# Reading a Minibinder Interface on Ribosomal Protein uS9

One arginine on the target meets this binder in two ways at once: its backbone pairs with a binder β-strand, while its side chain reaches a binder helix. It belongs to small ribosomal subunit protein uS9 from Actinomycetes, and its partner is an 81-residue minibinder.

Target sequence: MTETTPAPQTPAAPAGPAQSFVLERPIQTVGRRKEAVVRVRLVPGTGKFDLNGRSLEDYFPNKVHQQLIKAPLVTVDRVESFDIFAHLGGGGPSGQAGALRLGIARALILVSPEDRPALKKAGFLTRDPRATERKKYGLKKARKAPQYSKR

Starting binder: GEEEEDEDGTLRFIFKGQKIEVNIITPEIVNITPVLAPGEEDVSEEDFNTYEKIFDLIRENEDDPDFDYRKEIQKILDENQ

That arginine is target R32, part of a strand that runs alongside the binder's third strand. Each step below makes one or more substitutions in the current lead, the best design so far. Nothing here is measured: the structures are predicted, and every verdict on binding reflects how a model judges the interface.

## 1. I29T/I32T

Can the binder's third strand trade two isoleucines for threonines? Binder I29 rests against target R33, and I32 makes a backbone hydrogen bond with target V30.

Result: The pair is predicted to be very harmful, and the model finds no reliable placement for the binder. Threonine can make the same backbone bonds, so lost hydrophobic bulk is a likelier cause, though neither substitution is tested alone.

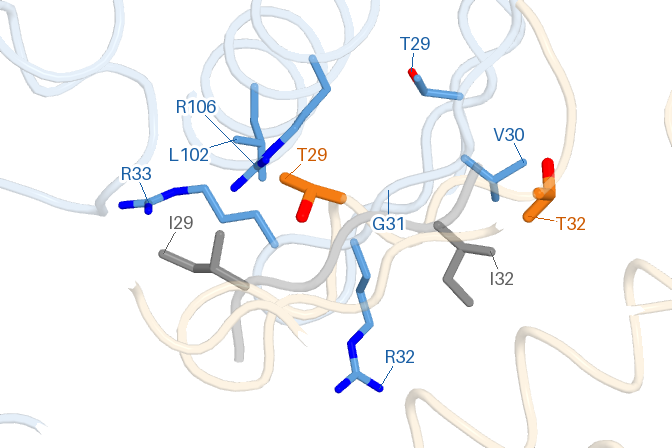
I29T/I32T near target V30, R32 and R33, with old side chains in gray, new ones in orange and target residues in blue. Only one of the repeated predictions is pictured each time, with dashes for its possible hydrogen bonds; a bond that most other predictions lack is treated as absent in the text.

## 2. F55Y

What does an added hydroxyl do at binder F55? This first-helix residue lies across target V30, G31 and R32, and its backbone hydrogen-bonds to R32.

Result: Predicted affinity decreases sharply, and the binding mode becomes uncertain. The ring probably occupies a snug spot with no room or partner for a polar tip.

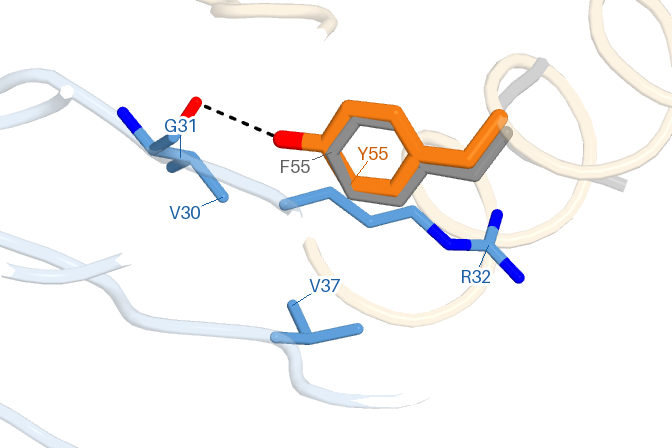
F55Y beside target V30, G31, R32 and V37.

## 3. I25D/R59E

Do two new acids suit this arginine-rich target? Binder I25 touches target L102, L125, T126 and R127. Binder R59 sits against target R32, hydrogen-bonds to the K34 backbone and forms a salt bridge with E35.

Result: The variant ranks far worse, with no dependable complex. Either charging a packed position or placing an acid near target E35 could be responsible.

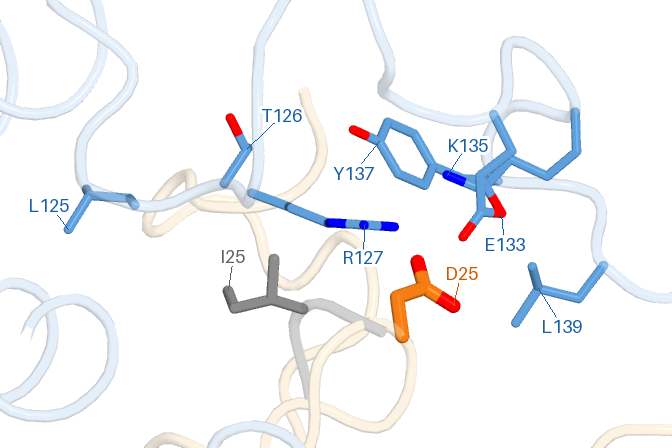
I25D near target L125, T126 and R127.

## 4. E28Y/E52M

What happens when two binder glutamates lose their charge? E28, in a loop, leans on target K34 and pairs with its backbone. E52, in the first helix, has no consistent target contact.

Result: Predicted affinity increases greatly, and this becomes the current lead. Y28 keeps the backbone bond, while M52 reaches target V37. Binder R59 shifts its packing from target R32 to K34, and binder I25 loses target L125. Methionine may extend the helix's hydrophobic footprint, but the credit belongs to the pair.

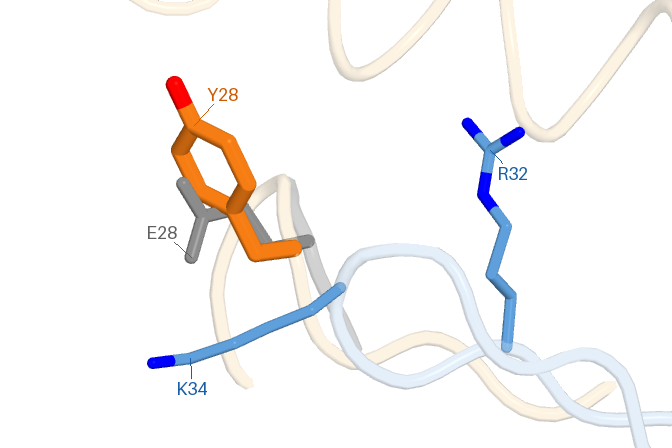
E28Y beside target R32 and K34.

## 5. I25D/E45R

How does aspartate at binder position 25 fare alongside a charge reversal in the first helix? I25 now contacts target T126 and R127, while binder E45 has no regular partner on the target.

Result: This combination is predicted to be severely damaging, and the binder has no trustworthy position. The substitution shared with step 3, I25D, is the natural suspect.

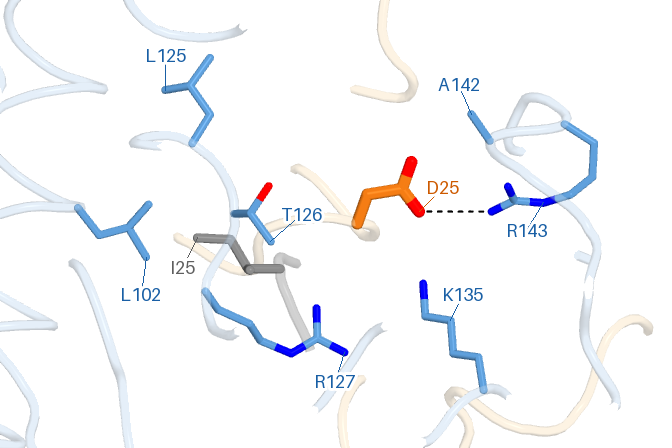
I25D with target L102, L125, T126 and R127.

## 6. T26Y

Is there a place for an aromatic ring at the end of the binder's second strand? T26 lies against target R127.

Result: The substitution is computed to be strongly unfavorable. Y26 makes no lasting target contact, and the binder shifts. Its E21 gains a salt bridge with target R106, but its R12 approaches the like-charged target R116. The ring may be too bulky for the earlier arrangement.

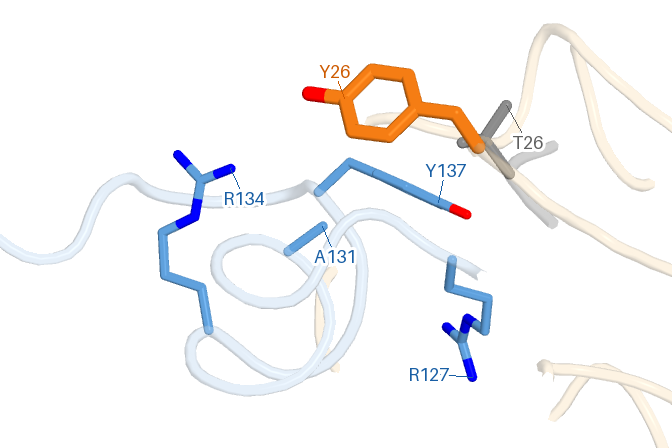
T26Y near target R127, A131, R134 and Y137.

## 7. Y28V

Does the side chain matter at binder Y28, whose link to target K34 is backbone to backbone?

Result: Valine ranks far worse and leaves the docking unresolved. The contacts alone do not explain this. Since glutamate and tyrosine both support the bond, valine's β-branching may disfavor the required loop shape.

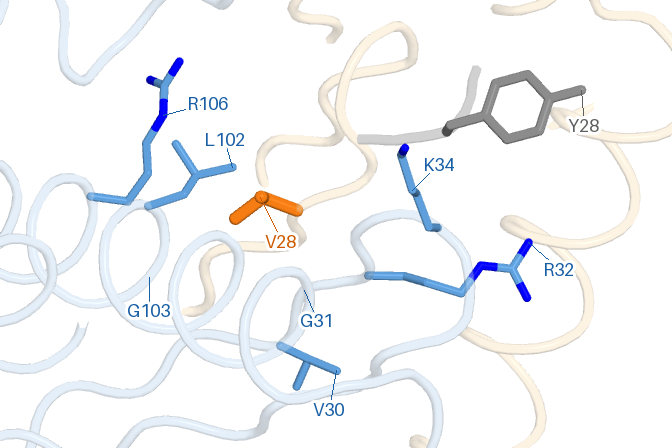
Y28V with target residues including R32 and K34.

## 8. I25D/V30R

Can I25D work with an arginine in the third strand? Binder I25 touches target T126 and R127, and binder V30 pairs its backbone with target R32.

Result: Predicted affinity decreases steeply, and no convincing complex emerges. I25D is again implicated without being isolated; the new arginine could also be repelled by target R32.

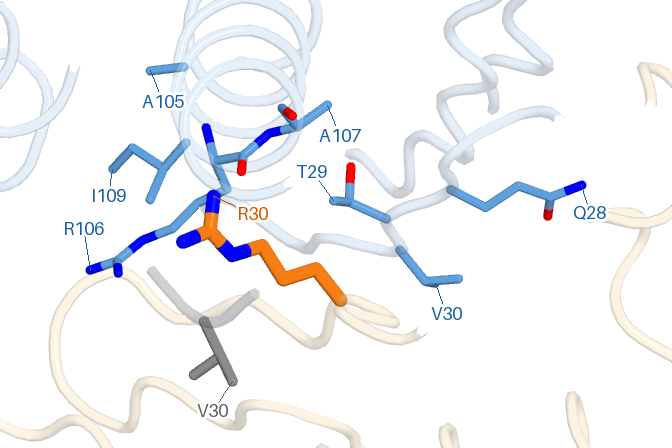
V30R with target Q28, T29, V30 and R106.

## 9. D56G/R59E

Can the acid facing target R32 move one turn along the binder helix? D56 currently supplies that salt bridge, while binder R59 sits near R32 and engages target K34 and E35.

Result: The move is predicted to be very harmful. E59 does form a salt bridge with R32, but the links from this position to K34 and E35 vanish, and G56 only grazes R32. The new bridge apparently cannot repay those losses, and glycine may also loosen the helix.

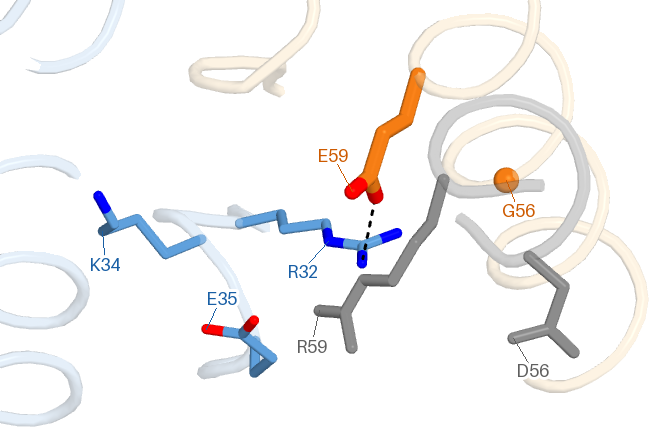
D56G/R59E beside target R32, K34 and E35.

## 10. F48Q

Can glutamine stand in for binder F48, which covers target V30, V37 and R39?

Result: The change is computed to be highly unfavorable, and the model cannot place the binder with confidence. A flexible amide is probably a poor cover for two hydrophobic valines.

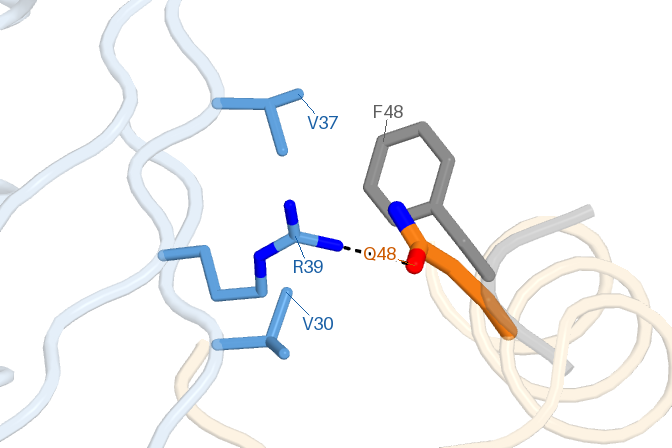
F48Q beside target V30, V37 and R39.

## 11. N31Y/P34R

How does the third strand respond to two larger residues? Binder N31 contacts target L102 and R106, and binder P34 touches target Q28.

Result: The pair is predicted to be highly advantageous and becomes the current lead. Y31 nestles among target T29, G31, A99, L102 and G103, hydrogen-bonding to the A99 backbone. The binder shifts, its R34 and L36 pair with the backbones of target Q28 and P26, and its V35 meets target R25 and I27. Some contacts go, including binder T26 with target R127.

Tyrosine plausibly fills a hollow between the target's strand and helix, while replacing proline frees a backbone NH for longer strand pairing. Their separate contributions are unknown.

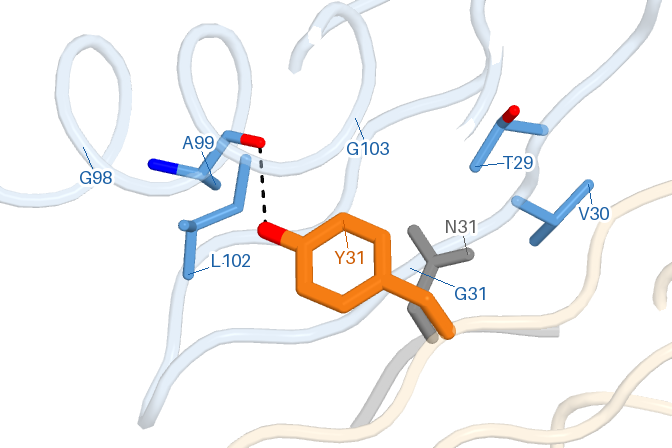
N31Y among target T29, G31, A99, L102 and G103.

## 12. R34S/F55I

Will smaller side chains serve at binder R34 and F55? The former pairs with the backbone of target Q28, and the latter spans target V30, G31 and R32.

Result: The design ranks far worse, with no settled binding mode. Serine can still offer a backbone NH, so suspicion falls on losing the flat ring at a position already sensitive in step 2.

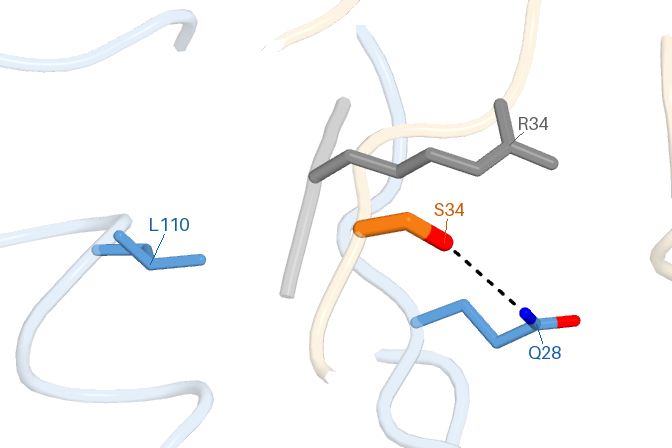
R34S near target Q28 and L110.

## 13. I29D

What does an acid do in place of binder I29, which lies against target R33?

Result: The substitution is predicted to be helpful and joins the current lead. D29 still touches R33. Elsewhere, binder N23 hydrogen-bonds to target R106, binder V35 reaches target L110, and binder D42 switches its salt bridge from target R41 to R39. Binder Y31 loses its hydrogen bond to target A99.

Negative charge may suit these basic surroundings, although D29 shows no salt bridge. Isoleucine appears dispensable here, hinting that I32T may have been the greater problem in step 1.

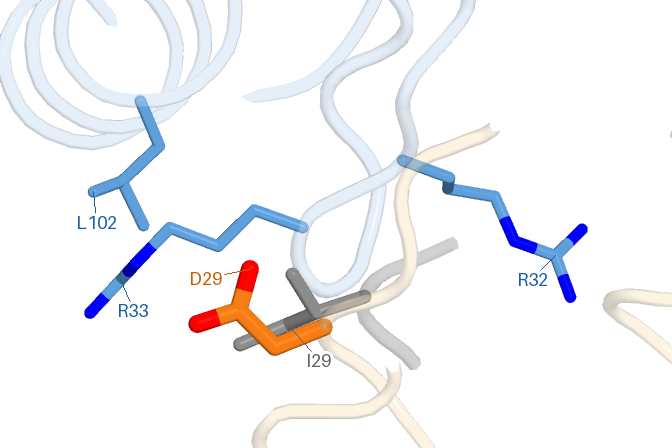
I29D with target R32, R33 and L102.

## 14. V35Y

Does a larger side chain make a difference at binder V35, which touches target R25, I27 and L110?

Result: Tyrosine is predicted to be tolerated, ranking about the same, so the current lead keeps valine. Y35 retains those neighbors, adds target L23 and hydrogen-bonds to the L110 backbone. The extra contacts may only offset the cost of holding a larger side chain in place.

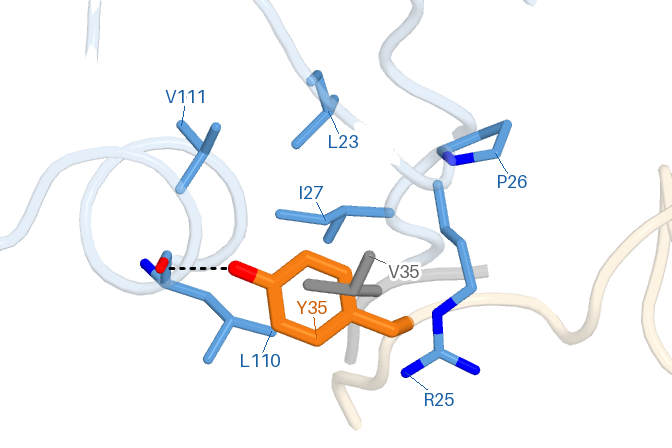
V35Y among target L23, R25, I27 and L110.

## 15. T26Q/F55Q

What do glutamines offer at binder positions 26 and 55? T26 no longer has a steady target contact, while F55 still covers target V30, G31 and R32.

Result: Predicted affinity decreases greatly, and the binder moves. Q26 merely brushes target R127. Q55 touches R32 and hydrogen-bonds to the backbone of target V30, which probably cannot replace the ring's broad packing.

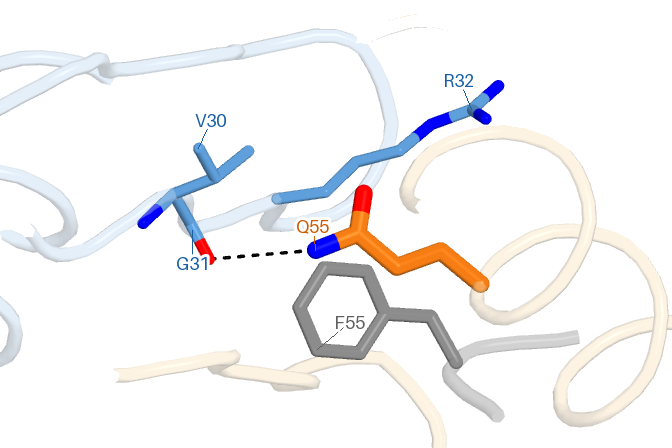
F55Q beside target V30, G31 and R32.

## 16. L36Y/R59Y

How do tyrosines fare at binder L36 and R59? L36 pairs with the backbone of target P26 and contacts P26, Q28 and R41. R59, near target R32, engages target K34 and E35.

Result: Together they are predicted to be very damaging. In a shifted complex, Y36 keeps its backbone pairing and adds hydrogen bonds to target R25 and Q28, but loses R41. Y59 hardly reaches R32. As in step 9, giving up K34 and E35 is a plausible cost, though L36Y may contribute.

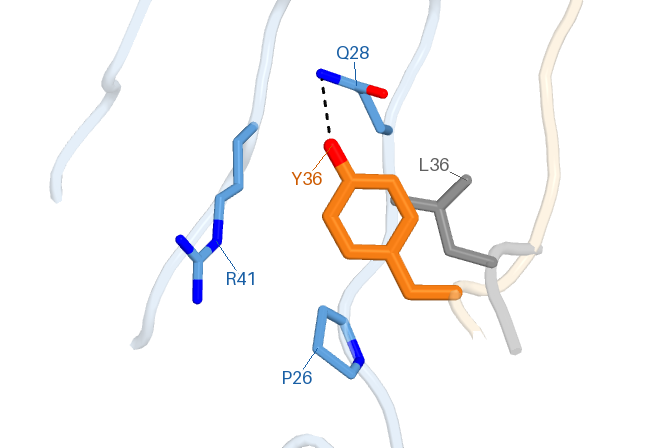
L36Y beside target P26, Q28 and R41.

## What this target wants

The best design overall is the lead from step 13. It carries E28Y/I29D/N31Y/P34R/E52M, ranks far better than the start and has a confidently predicted interface.

Final binder: GEEEEDEDGTLRFIFKGQKIEVNIITPYDVYITRVLAPGEEDVSEEDFNTYMKIFDLIRENEDDPDFDYRKEIQKILDENQ

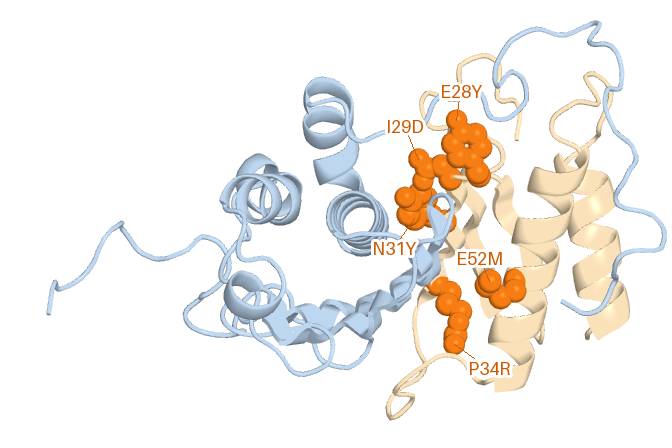
The final complex, with the target in pale blue, the binder in pale orange and side chains that differ from the start as orange spheres.

The predictions favor a long run of backbone pairing, with binder residues 28, 30, 32, 34 and 36 meeting target K34, R32, V30, Q28 and P26. Along this stretch of the binder, they prefer tyrosine at 31 together with arginine in place of proline at 34, and aspartate at 29. Position 28 accommodates tyrosine or glutamate but fares badly with valine, while 35 accepts valine or tyrosine.

On the binder's first helix, they favor phenylalanines at 48 and 55 over the patch around target V30, with methionine at 52 as part of the pair with Y28. They also favor keeping binder D56 opposite target R32, and binder R59 opposite target K34 and E35.

The changes to avoid are polar replacements for either phenylalanine, even tyrosine at 55, along with tyrosine at binder position 26 and probably aspartate at 25. Although the target is rich in positive charge, the predictions reward an added acid only where the backbone pairing, hydrophobic packing and key charged partnerships survive.